The target is the bacterial small ribosomal subunit protein bS16.

Target sequence: MTMIRMTRMGRKKKPFYRIVVTDSRKRRDGGWIEAIGHYNPVSENKELTLDEERLNYWLSVGAQMSPTVKRLAGKK

Starting minibinder sequence: GEEELRREVEEVDRAAERLVRGQLKYYEEKGQPPSAMFIAKIIIMADMIERALRASPEELEDLLQLLKDFFELMKEAVRRSQ

Predicted structure:
């Protein structure tokens, strides 16, 4: 099952996040298929970047959202 | 205390749910698909909520602050989109 999720990088006081596509069936420990964006919460602008073409592609081929994403969005 | 911080996480979770569902309804009423950037923000918000809900006592205050900061960014983005 392919999922879009976030993985935390960096240090405790300097977190950095990457938005990734993963295969939840085969890789438990954080391997990913593709990185499609990042979020830097400690930057002045709280920089968020996203490759929208890659996001749209993975959504179009049925990448799954996490249960929490589904709950926030009102989907079952 | 720890109990209050965990309550705040749950309050942000419920507020985020209302914000996300409201904005998705706005897109539906306008006949517009959600933007990829908004979908990404939902993904990020959800991950931060999950991390804060499972936070150890040592991580909780920092994770709650990150969650609050991102929720403010998301609220501002929703406001500007309307």
């Amino acid at each position: 099952m392919t999922m879009i999720r976030m993985t935390r990088m960096g240090r405790k006081k300097k977190p950095f996040y990457r938005i990734v596509v993963t295969d939840s069936r085969k890789r438990r420990d954080g391997g990913w298929i593709e990185a499609i964006g990042h979020y830097n919460p400690v930057s002045e602008n709280k920089e968020l970047t996203l490759d929208e073409e890659r996001l749209n592609y993975w959504l179009s081929v049925g990448a799954q959202m996490s249960p929490t994403v589904k709950r926030l969005a009102g989907k079952k | 205390g720890e109990e209050e911080l965990r309550r705040e996480v749950e309050e942000v979770d419920r507020a985020a749910e209302r914000l996300v569902r409201g904005q998705l309804k706005y897109y539906e009423e306008k006949g517009q698909p959600p933007s990829a950037m908004f979908i990404a923000k939902i993904i990020i918000m959800a991950d931060m909520i999950e991390r804060a809900l499972r936070a150890s006592p040592e991580e909780l205050e920092d994770l709650l602050q990150l969650l609050k900061d991102f929720f403010e960014l998301m609220k501002e983005a929703v406001r500007r989109s309307q």

All structures and outcomes described here are computed predictions rather than measurements, and real binding may differ.

## Step 1: Asp13→Glu

Asp13, in helix 1 of the binder, forms a salt bridge with target Arg71. The Asp13→Glu variant is predicted to bind about as well as the starting design, which remains the baseline for comparison. Glu13 keeps the salt bridge, suggesting that the flexible arginine can meet a carboxylate on either length of side chain.

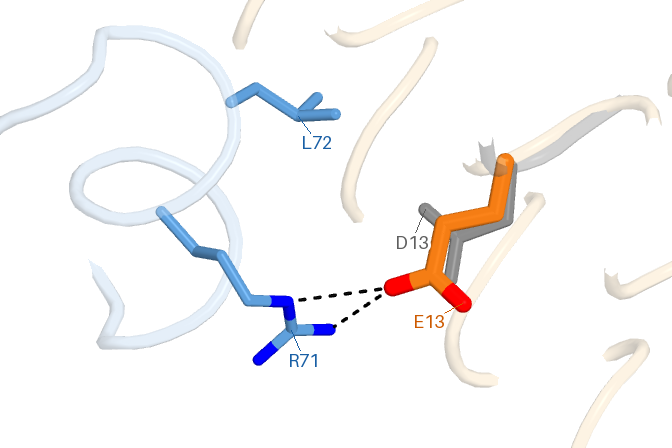
Asp13→Glu beside target Arg71 and Leu72, with the old side chain in gray, the new one in orange and target residues in blue. Here and below, any dashes link polar atoms that lie close in one sampled model; only those that persist from model to model count as bonds in the text.

## Step 2: Arg21→Ser

Binder Arg21, also in helix 1, hydrogen-bonds to the target backbone at Arg71 and Leu72 and rests against target Gly74. Arg21→Ser produces essentially unaltered binding in the model, and the baseline stands. Ser21 lacks the Gly74 contact but has a backbone-to-backbone hydrogen bond with target Leu72, so the long side chain appears dispensable.

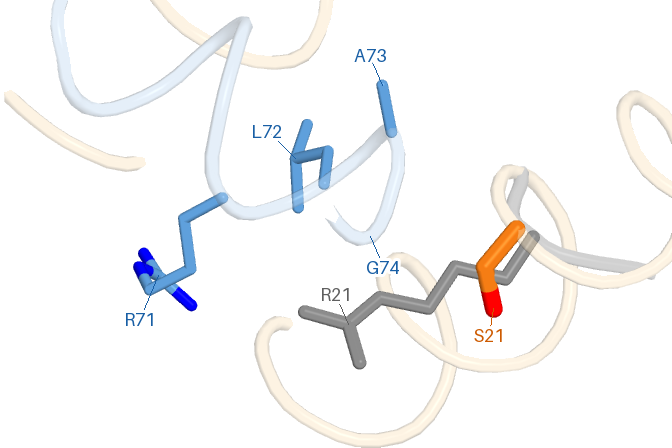
Arg21→Ser with target Arg71, Leu72, Ala73 and Gly74.

## Step 3: Glu17→Asn

Glu17 in binder helix 1 forms a salt bridge with target Arg71 and touches target Leu72. After Glu17→Asn, the binder is expected to bind more loosely, so Glu17 stays. Asn17 still touches Leu72, but a hydrogen bond to the Arg71 backbone replaces the salt bridge. Losing the charge pair probably outweighs a new contact between binder Val20 and target Ala73.

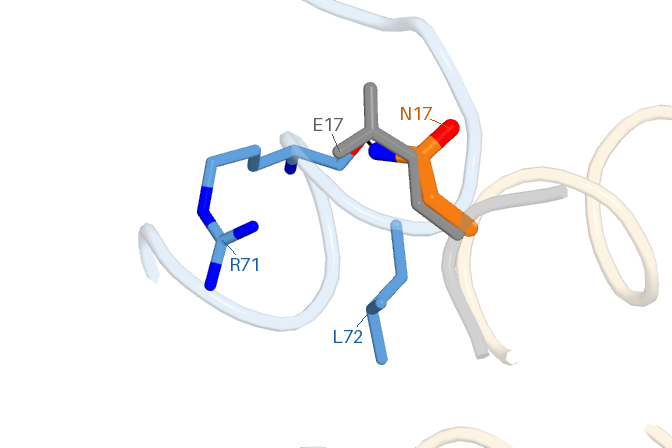
Glu17→Asn next to target Arg71 and Leu72.

## Step 4: Val20→Pro

Val20 in binder helix 1 lies against target Leu72. Against the baseline, the Val20→Pro variant loses on predicted affinity and is set aside. Pro20 only grazes Leu72. Binder Glu17 and Ile42 gain contacts, while binder Ile43 and Met48 part from target Met65 and Tyr39, respectively. Proline cannot donate a helical backbone hydrogen bond, so it may distort helix 1 and shift the wider interface.

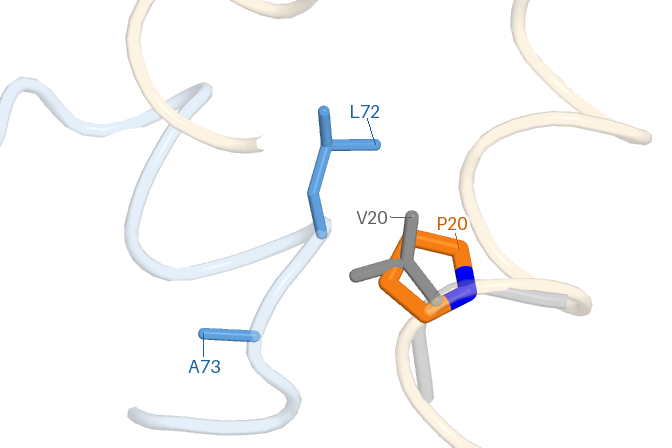
Val20→Pro near target Leu72 and Ala73.

## Step 5: Val20→Trp

The same binder valine, with its contact to target Leu72, now becomes tryptophan. The Val20→Trp form is modelled as gripping the target less tightly, and valine is retained. Trp20 still meets Leu72, so the contacts alone do not explain the loss. The large ring finds no new partner and may fit less comfortably than a compact side chain.

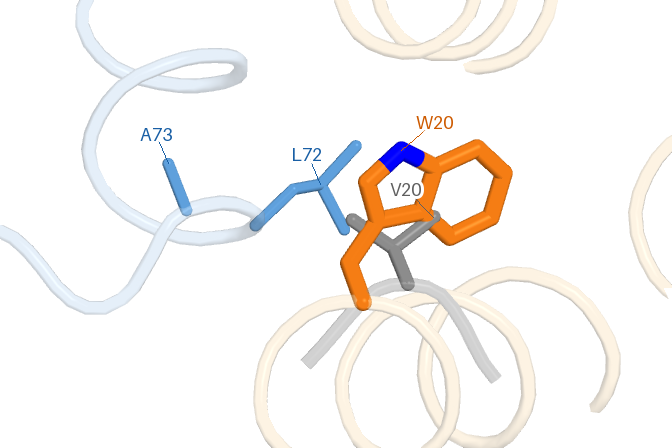
Val20→Trp near target Leu72 and Ala73.

## Step 6: Ile44→Gln

Ile44 in binder helix 2 sits against Met6, Ile19 and Leu48 on the target's strands. With Ile44→Gln, computed affinity falls far below the baseline, and the mutation is dropped. The model cannot place this variant reliably on the target, so no new contacts can be assigned. A likely cause is the cost of stripping water from a polar amide to set it among nonpolar side chains.

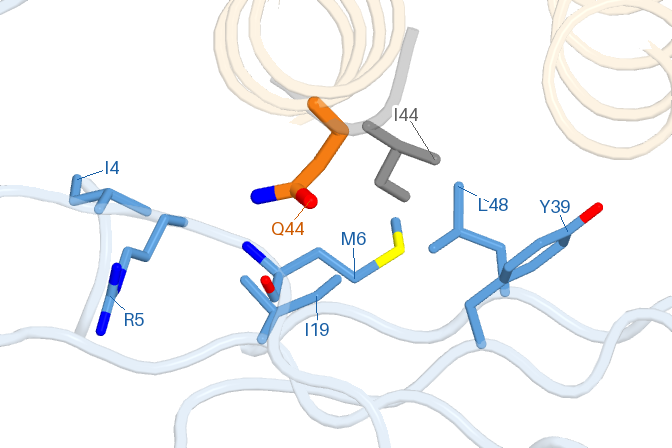
Ile44→Gln among target Ile4, Arg5, Met6, Ile19, Tyr39 and Leu48.

## Step 7: Ala46→Leu

Ala46 in binder helix 2 touches Thr68 and Val69 on a target helix. The Ala46→Leu variant is predicted to bind far worse and is not kept. Leu46 contacts target Thr68 and Leu72, while binder Arg21, Leu24 and Ile49 lose their respective contacts with target Gly74, Ala73 and Leu72. The larger side chain seems to wedge the target helix away from the binder.

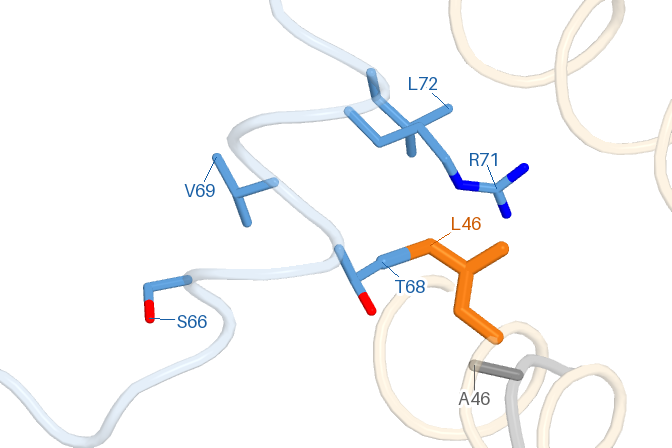
Ala46→Leu with target Ser66, Thr68, Val69, Arg71 and Leu72.

## Step 8: Met48→Phe

Met48 in binder helix 2 contacts target Met6 and Tyr39. Met48→Phe produces much tighter predicted binding, and this variant becomes the baseline. Phe48 keeps both partners and also reaches target Tyr17, while binder Ile39 picks up target Leu55. The phenyl ring probably fills the space bordered by the methionine and tyrosines more fully than a thin, flexible chain does, and it gives up less freedom of movement on binding.

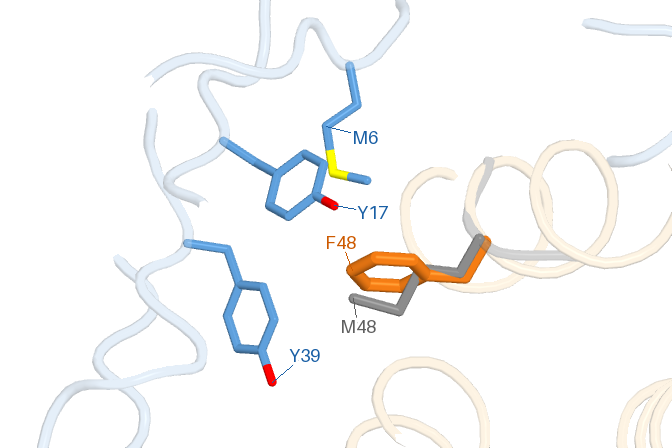
Met48→Phe among target Met6, Tyr17 and Tyr39.

## Step 9: Ala36→His

In the Phe48 baseline, Ala36 of binder helix 2 touches target Glu52. After Ala36→His, the binder is expected to bind more loosely, so alanine stays. His36 contacts target Glu52, Leu55 and Asn56 and hydrogen-bonds to Asn56, but binder Ile39 loses Leu55. That lost hydrophobic packing may be worth more than the exposed hydrogen bond, although the contacts leave the cause uncertain.

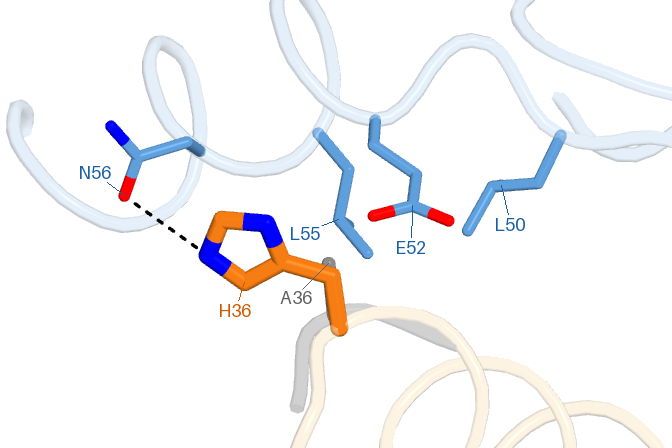
Ala36→His beside target Leu50, Glu52, Leu55 and Asn56.

## Step 10: Asp47→Leu

Asp47 in binder helix 2 rests on target Met6. Against the baseline, the Asp47→Leu variant loses heavily on computed affinity and is discarded. Leu47 also rests on Met6, and no change of partners accounts for the result. Hydrophobic character alone is apparently not enough here, even beside a methionine, and leucine may be too bulky for the space.

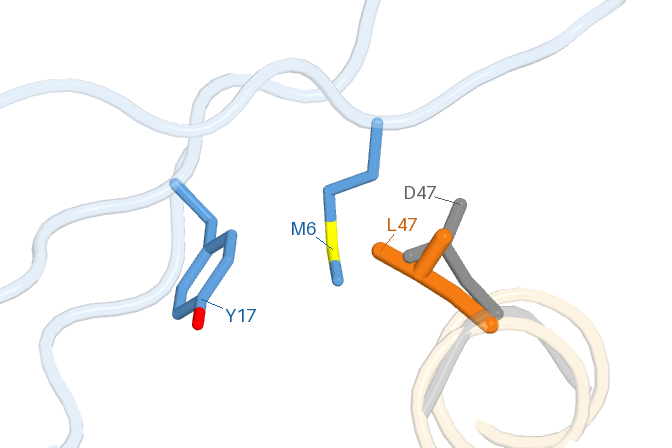
Asp47→Leu with target Met6 and Tyr17.

## Step 11: Ile44→Lys

Lysine replaces binder Ile44, which nestles against target Met6, Ile19 and Leu48. The Ile44→Lys form is predicted to grip the target far less tightly, leaving the baseline unchanged. As with glutamine, no dependable bound arrangement emerges. Burying a charge in this hydrophobic patch, with no acidic partner to offset it, is probably too costly.

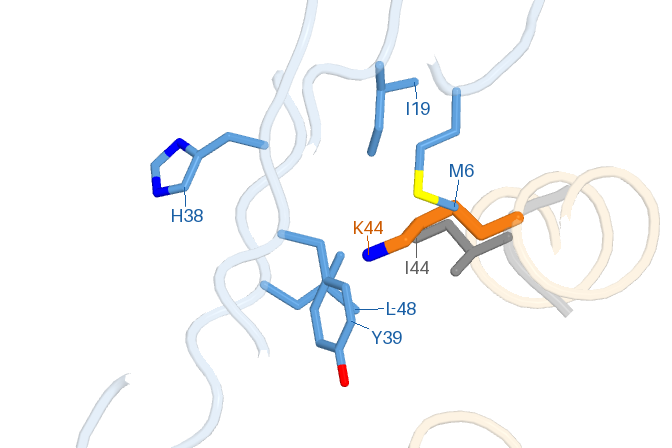
Ile44→Lys among target Met6, Ile19, His38, Tyr39 and Leu48.

## Step 12: Asp47→Ile

Binder Asp47, in contact with target Met6, now becomes isoleucine. With Asp47→Ile, modelled affinity decreases relative to the baseline, and the mutation is not adopted. Ile47 touches target Arg5 as well as Met6. Other contacts rearrange: target Leu48 exchanges binder Met37 for Phe70, and target Leu55 exchanges binder Ile39 for Ala36, which leaves target Glu52. Together with the leucine result, this suggests that nonpolar bulk fits poorly at position 47.

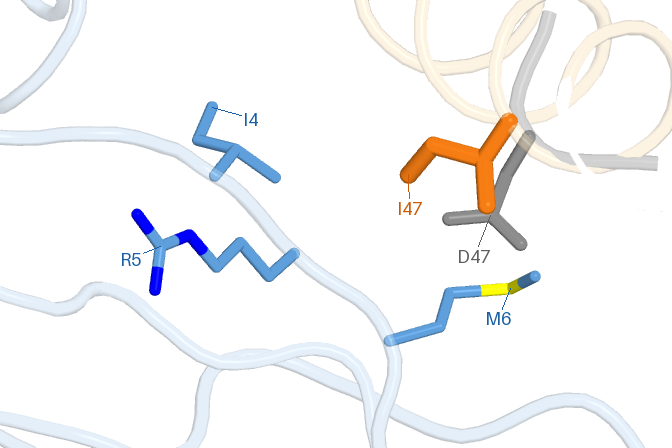
Asp47→Ile next to target Ile4, Arg5 and Met6.

## Step 13: Ala46→Leu with Phe48 present

Binder Ala46 still touches target Thr68 and Val69 in the current baseline. The Ala46→Leu variant is again predicted to bind far worse, and alanine remains. This time Leu46 keeps both partners and adds target Leu72, and binder Asp47 gains a hydrogen bond to the backbone of target Met6. Among other shifts, however, binder Arg21 loses target Gly74 and binder Met37 loses target Leu48. Similar outcomes in both backgrounds point to a lack of room, which added contacts do not overcome.

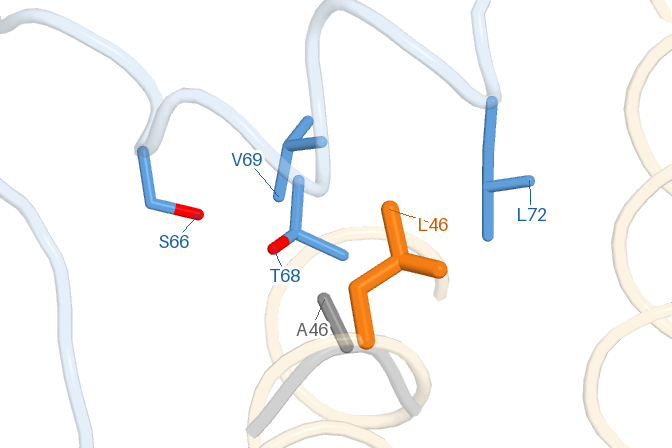
Ala46→Leu with target Ser66, Thr68, Val69 and Leu72.

## Step 14: Ile44→His

Histidine replaces binder Ile44 at the patch formed by target Met6, Ile19 and Leu48. Ile44→His produces much weaker computed binding and is not carried forward. His44 keeps Met6 and Ile19 but trades Leu48 for target Tyr39. Binder Ile43 and Arg51 gain contacts, while binder Met37, Ile39 and Ile43 lose target Leu50, Leu59 and Ile4, respectively. Glutamine, lysine and histidine all bring polar atoms to this patch, which is the likeliest shared cause of their losses.

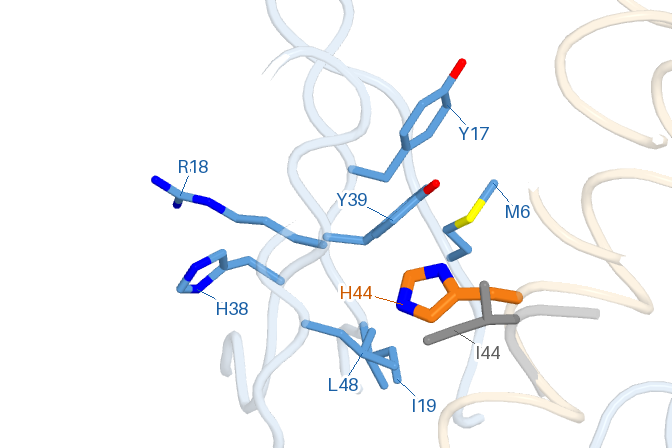
Ile44→His among target residues including Met6, Ile19, Tyr39 and Leu48.

## Step 15: Ile43→Leu

Ile43 in binder helix 2 lies against target Ile4 and Met65. After Ile43→Leu, the binder is expected to bind more loosely, so isoleucine is kept. Leu43 retains Ile4 but meets target Val69 in place of Met65. Because the two side chains are isomers of similar hydrophobicity, the position of the branch probably determines the fit.

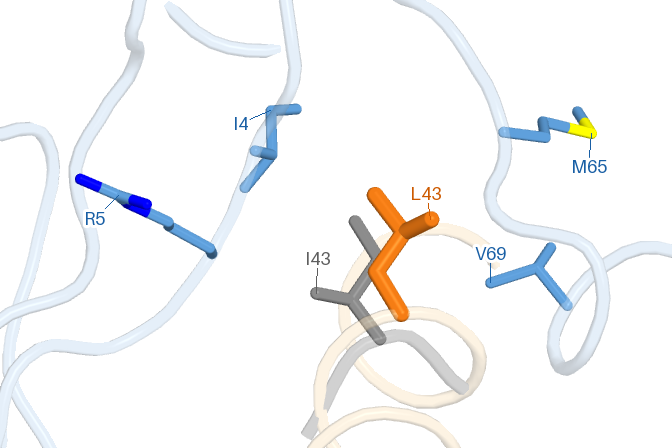
Ile43→Leu with target Ile4, Arg5, Met65 and Val69.

## Step 16: Ala46→Ser

Serine replaces binder Ala46, which sits against target Thr68 and Val69. The Ala46→Ser variant roughly ties with the baseline on predicted affinity and does not displace it. Ser46 has the same partners as alanine. Set beside the leucine results, this suggests that small size matters more here than strictly nonpolar character.

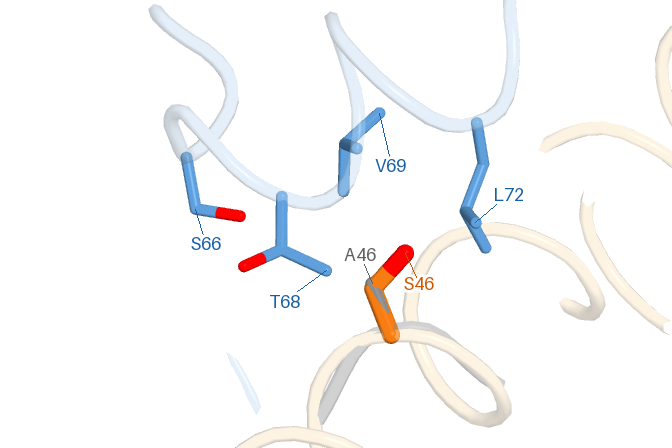
Ala46→Ser with target Ser66, Thr68, Val69 and Leu72.

## Step 17: Ala36→Tyr

Binder Ala36, which touches target Glu52, becomes tyrosine. The Ala36→Tyr form is modelled as gripping the target about as tightly as the baseline, which stays in place. Tyr36 keeps Glu52 and both touches and hydrogen-bonds to target Asn56. Binder Ile44 gains target Tyr39, but binder Met37, Ile39 and Asp69 lose their packing with target Leu50, Leu59 and Lys46, respectively. Gains and losses may cancel. As with histidine, reaching Asn56 brings no predicted net benefit.

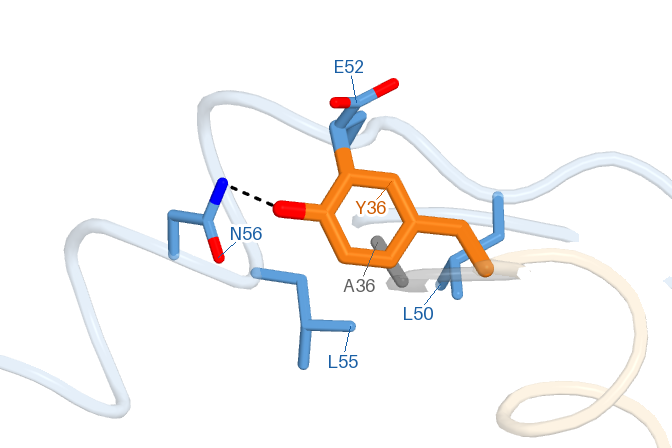
Ala36→Tyr beside target Leu50, Glu52, Leu55 and Asn56.

## Step 18: Asp47→Ser

Serine replaces binder Asp47 beside target Met6. With Asp47→Ser, computed affinity increases, and the variant becomes the baseline. Ser47 maintains the Met6 contact, and binder Ile44 now also reaches target Tyr39. A small, neutral, polar side chain may avoid both the cost of partly burying a carboxylate and the crowding inferred for leucine and isoleucine.

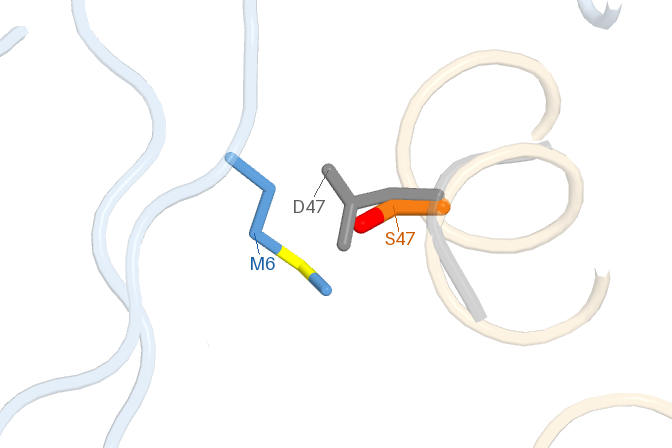
Asp47→Ser next to target Met6.

## The resulting design

The best design overall carries Met48→Phe and Asp47→Ser and is predicted, with a confidently modelled interface, to bind far better than the starting design.

Final sequence: GEEELRREVEEVDRAAERLVRGQLKYYEEKGQPPSAMFIAKIIIMASFIERALRASPEELEDLLQLLKDFFELMKEAVRRSQ

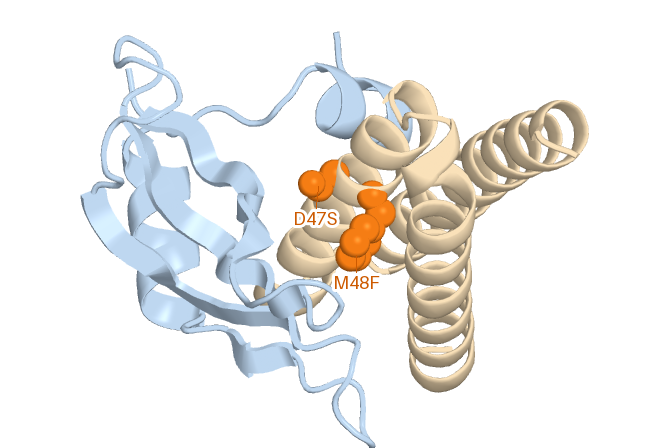
The final complex, with the target in pale blue, the binder in pale orange and the side chains introduced by Asp47→Ser and Met48→Phe as orange spheres.

## What the predictions favor

The predictions favor a binder whose helix 2 lays well-fitted hydrophobic side chains across the target's strands. Binder position 44 does best with isoleucine against target Met6, Ile19, Tyr39 and Leu48. Position 48 favors phenylalanine over methionine beside target Met6, Tyr17 and Tyr39, and position 43 favors isoleucine over leucine against target Ile4 and Met65. Between these anchors, small residues are preferred: alanine or serine at position 46, facing target Thr68 and Val69, and serine at position 47, beside target Met6.

On binder helix 1, the predictions favor glutamate at position 17 to pair with target Arg71 and a compact valine at position 20 against target Leu72. There is more latitude at binder position 13, which accepts either acidic residue, and at position 21, which accepts serine. Position 36 tolerates tyrosine without gaining from it.

The changes to avoid, judged by predicted binding, are above all polar or charged residues at binder position 44 and bulky aliphatic residues at positions 46 and 47. Proline or tryptophan at position 20, asparagine at position 17 and histidine at position 36 are also disfavored.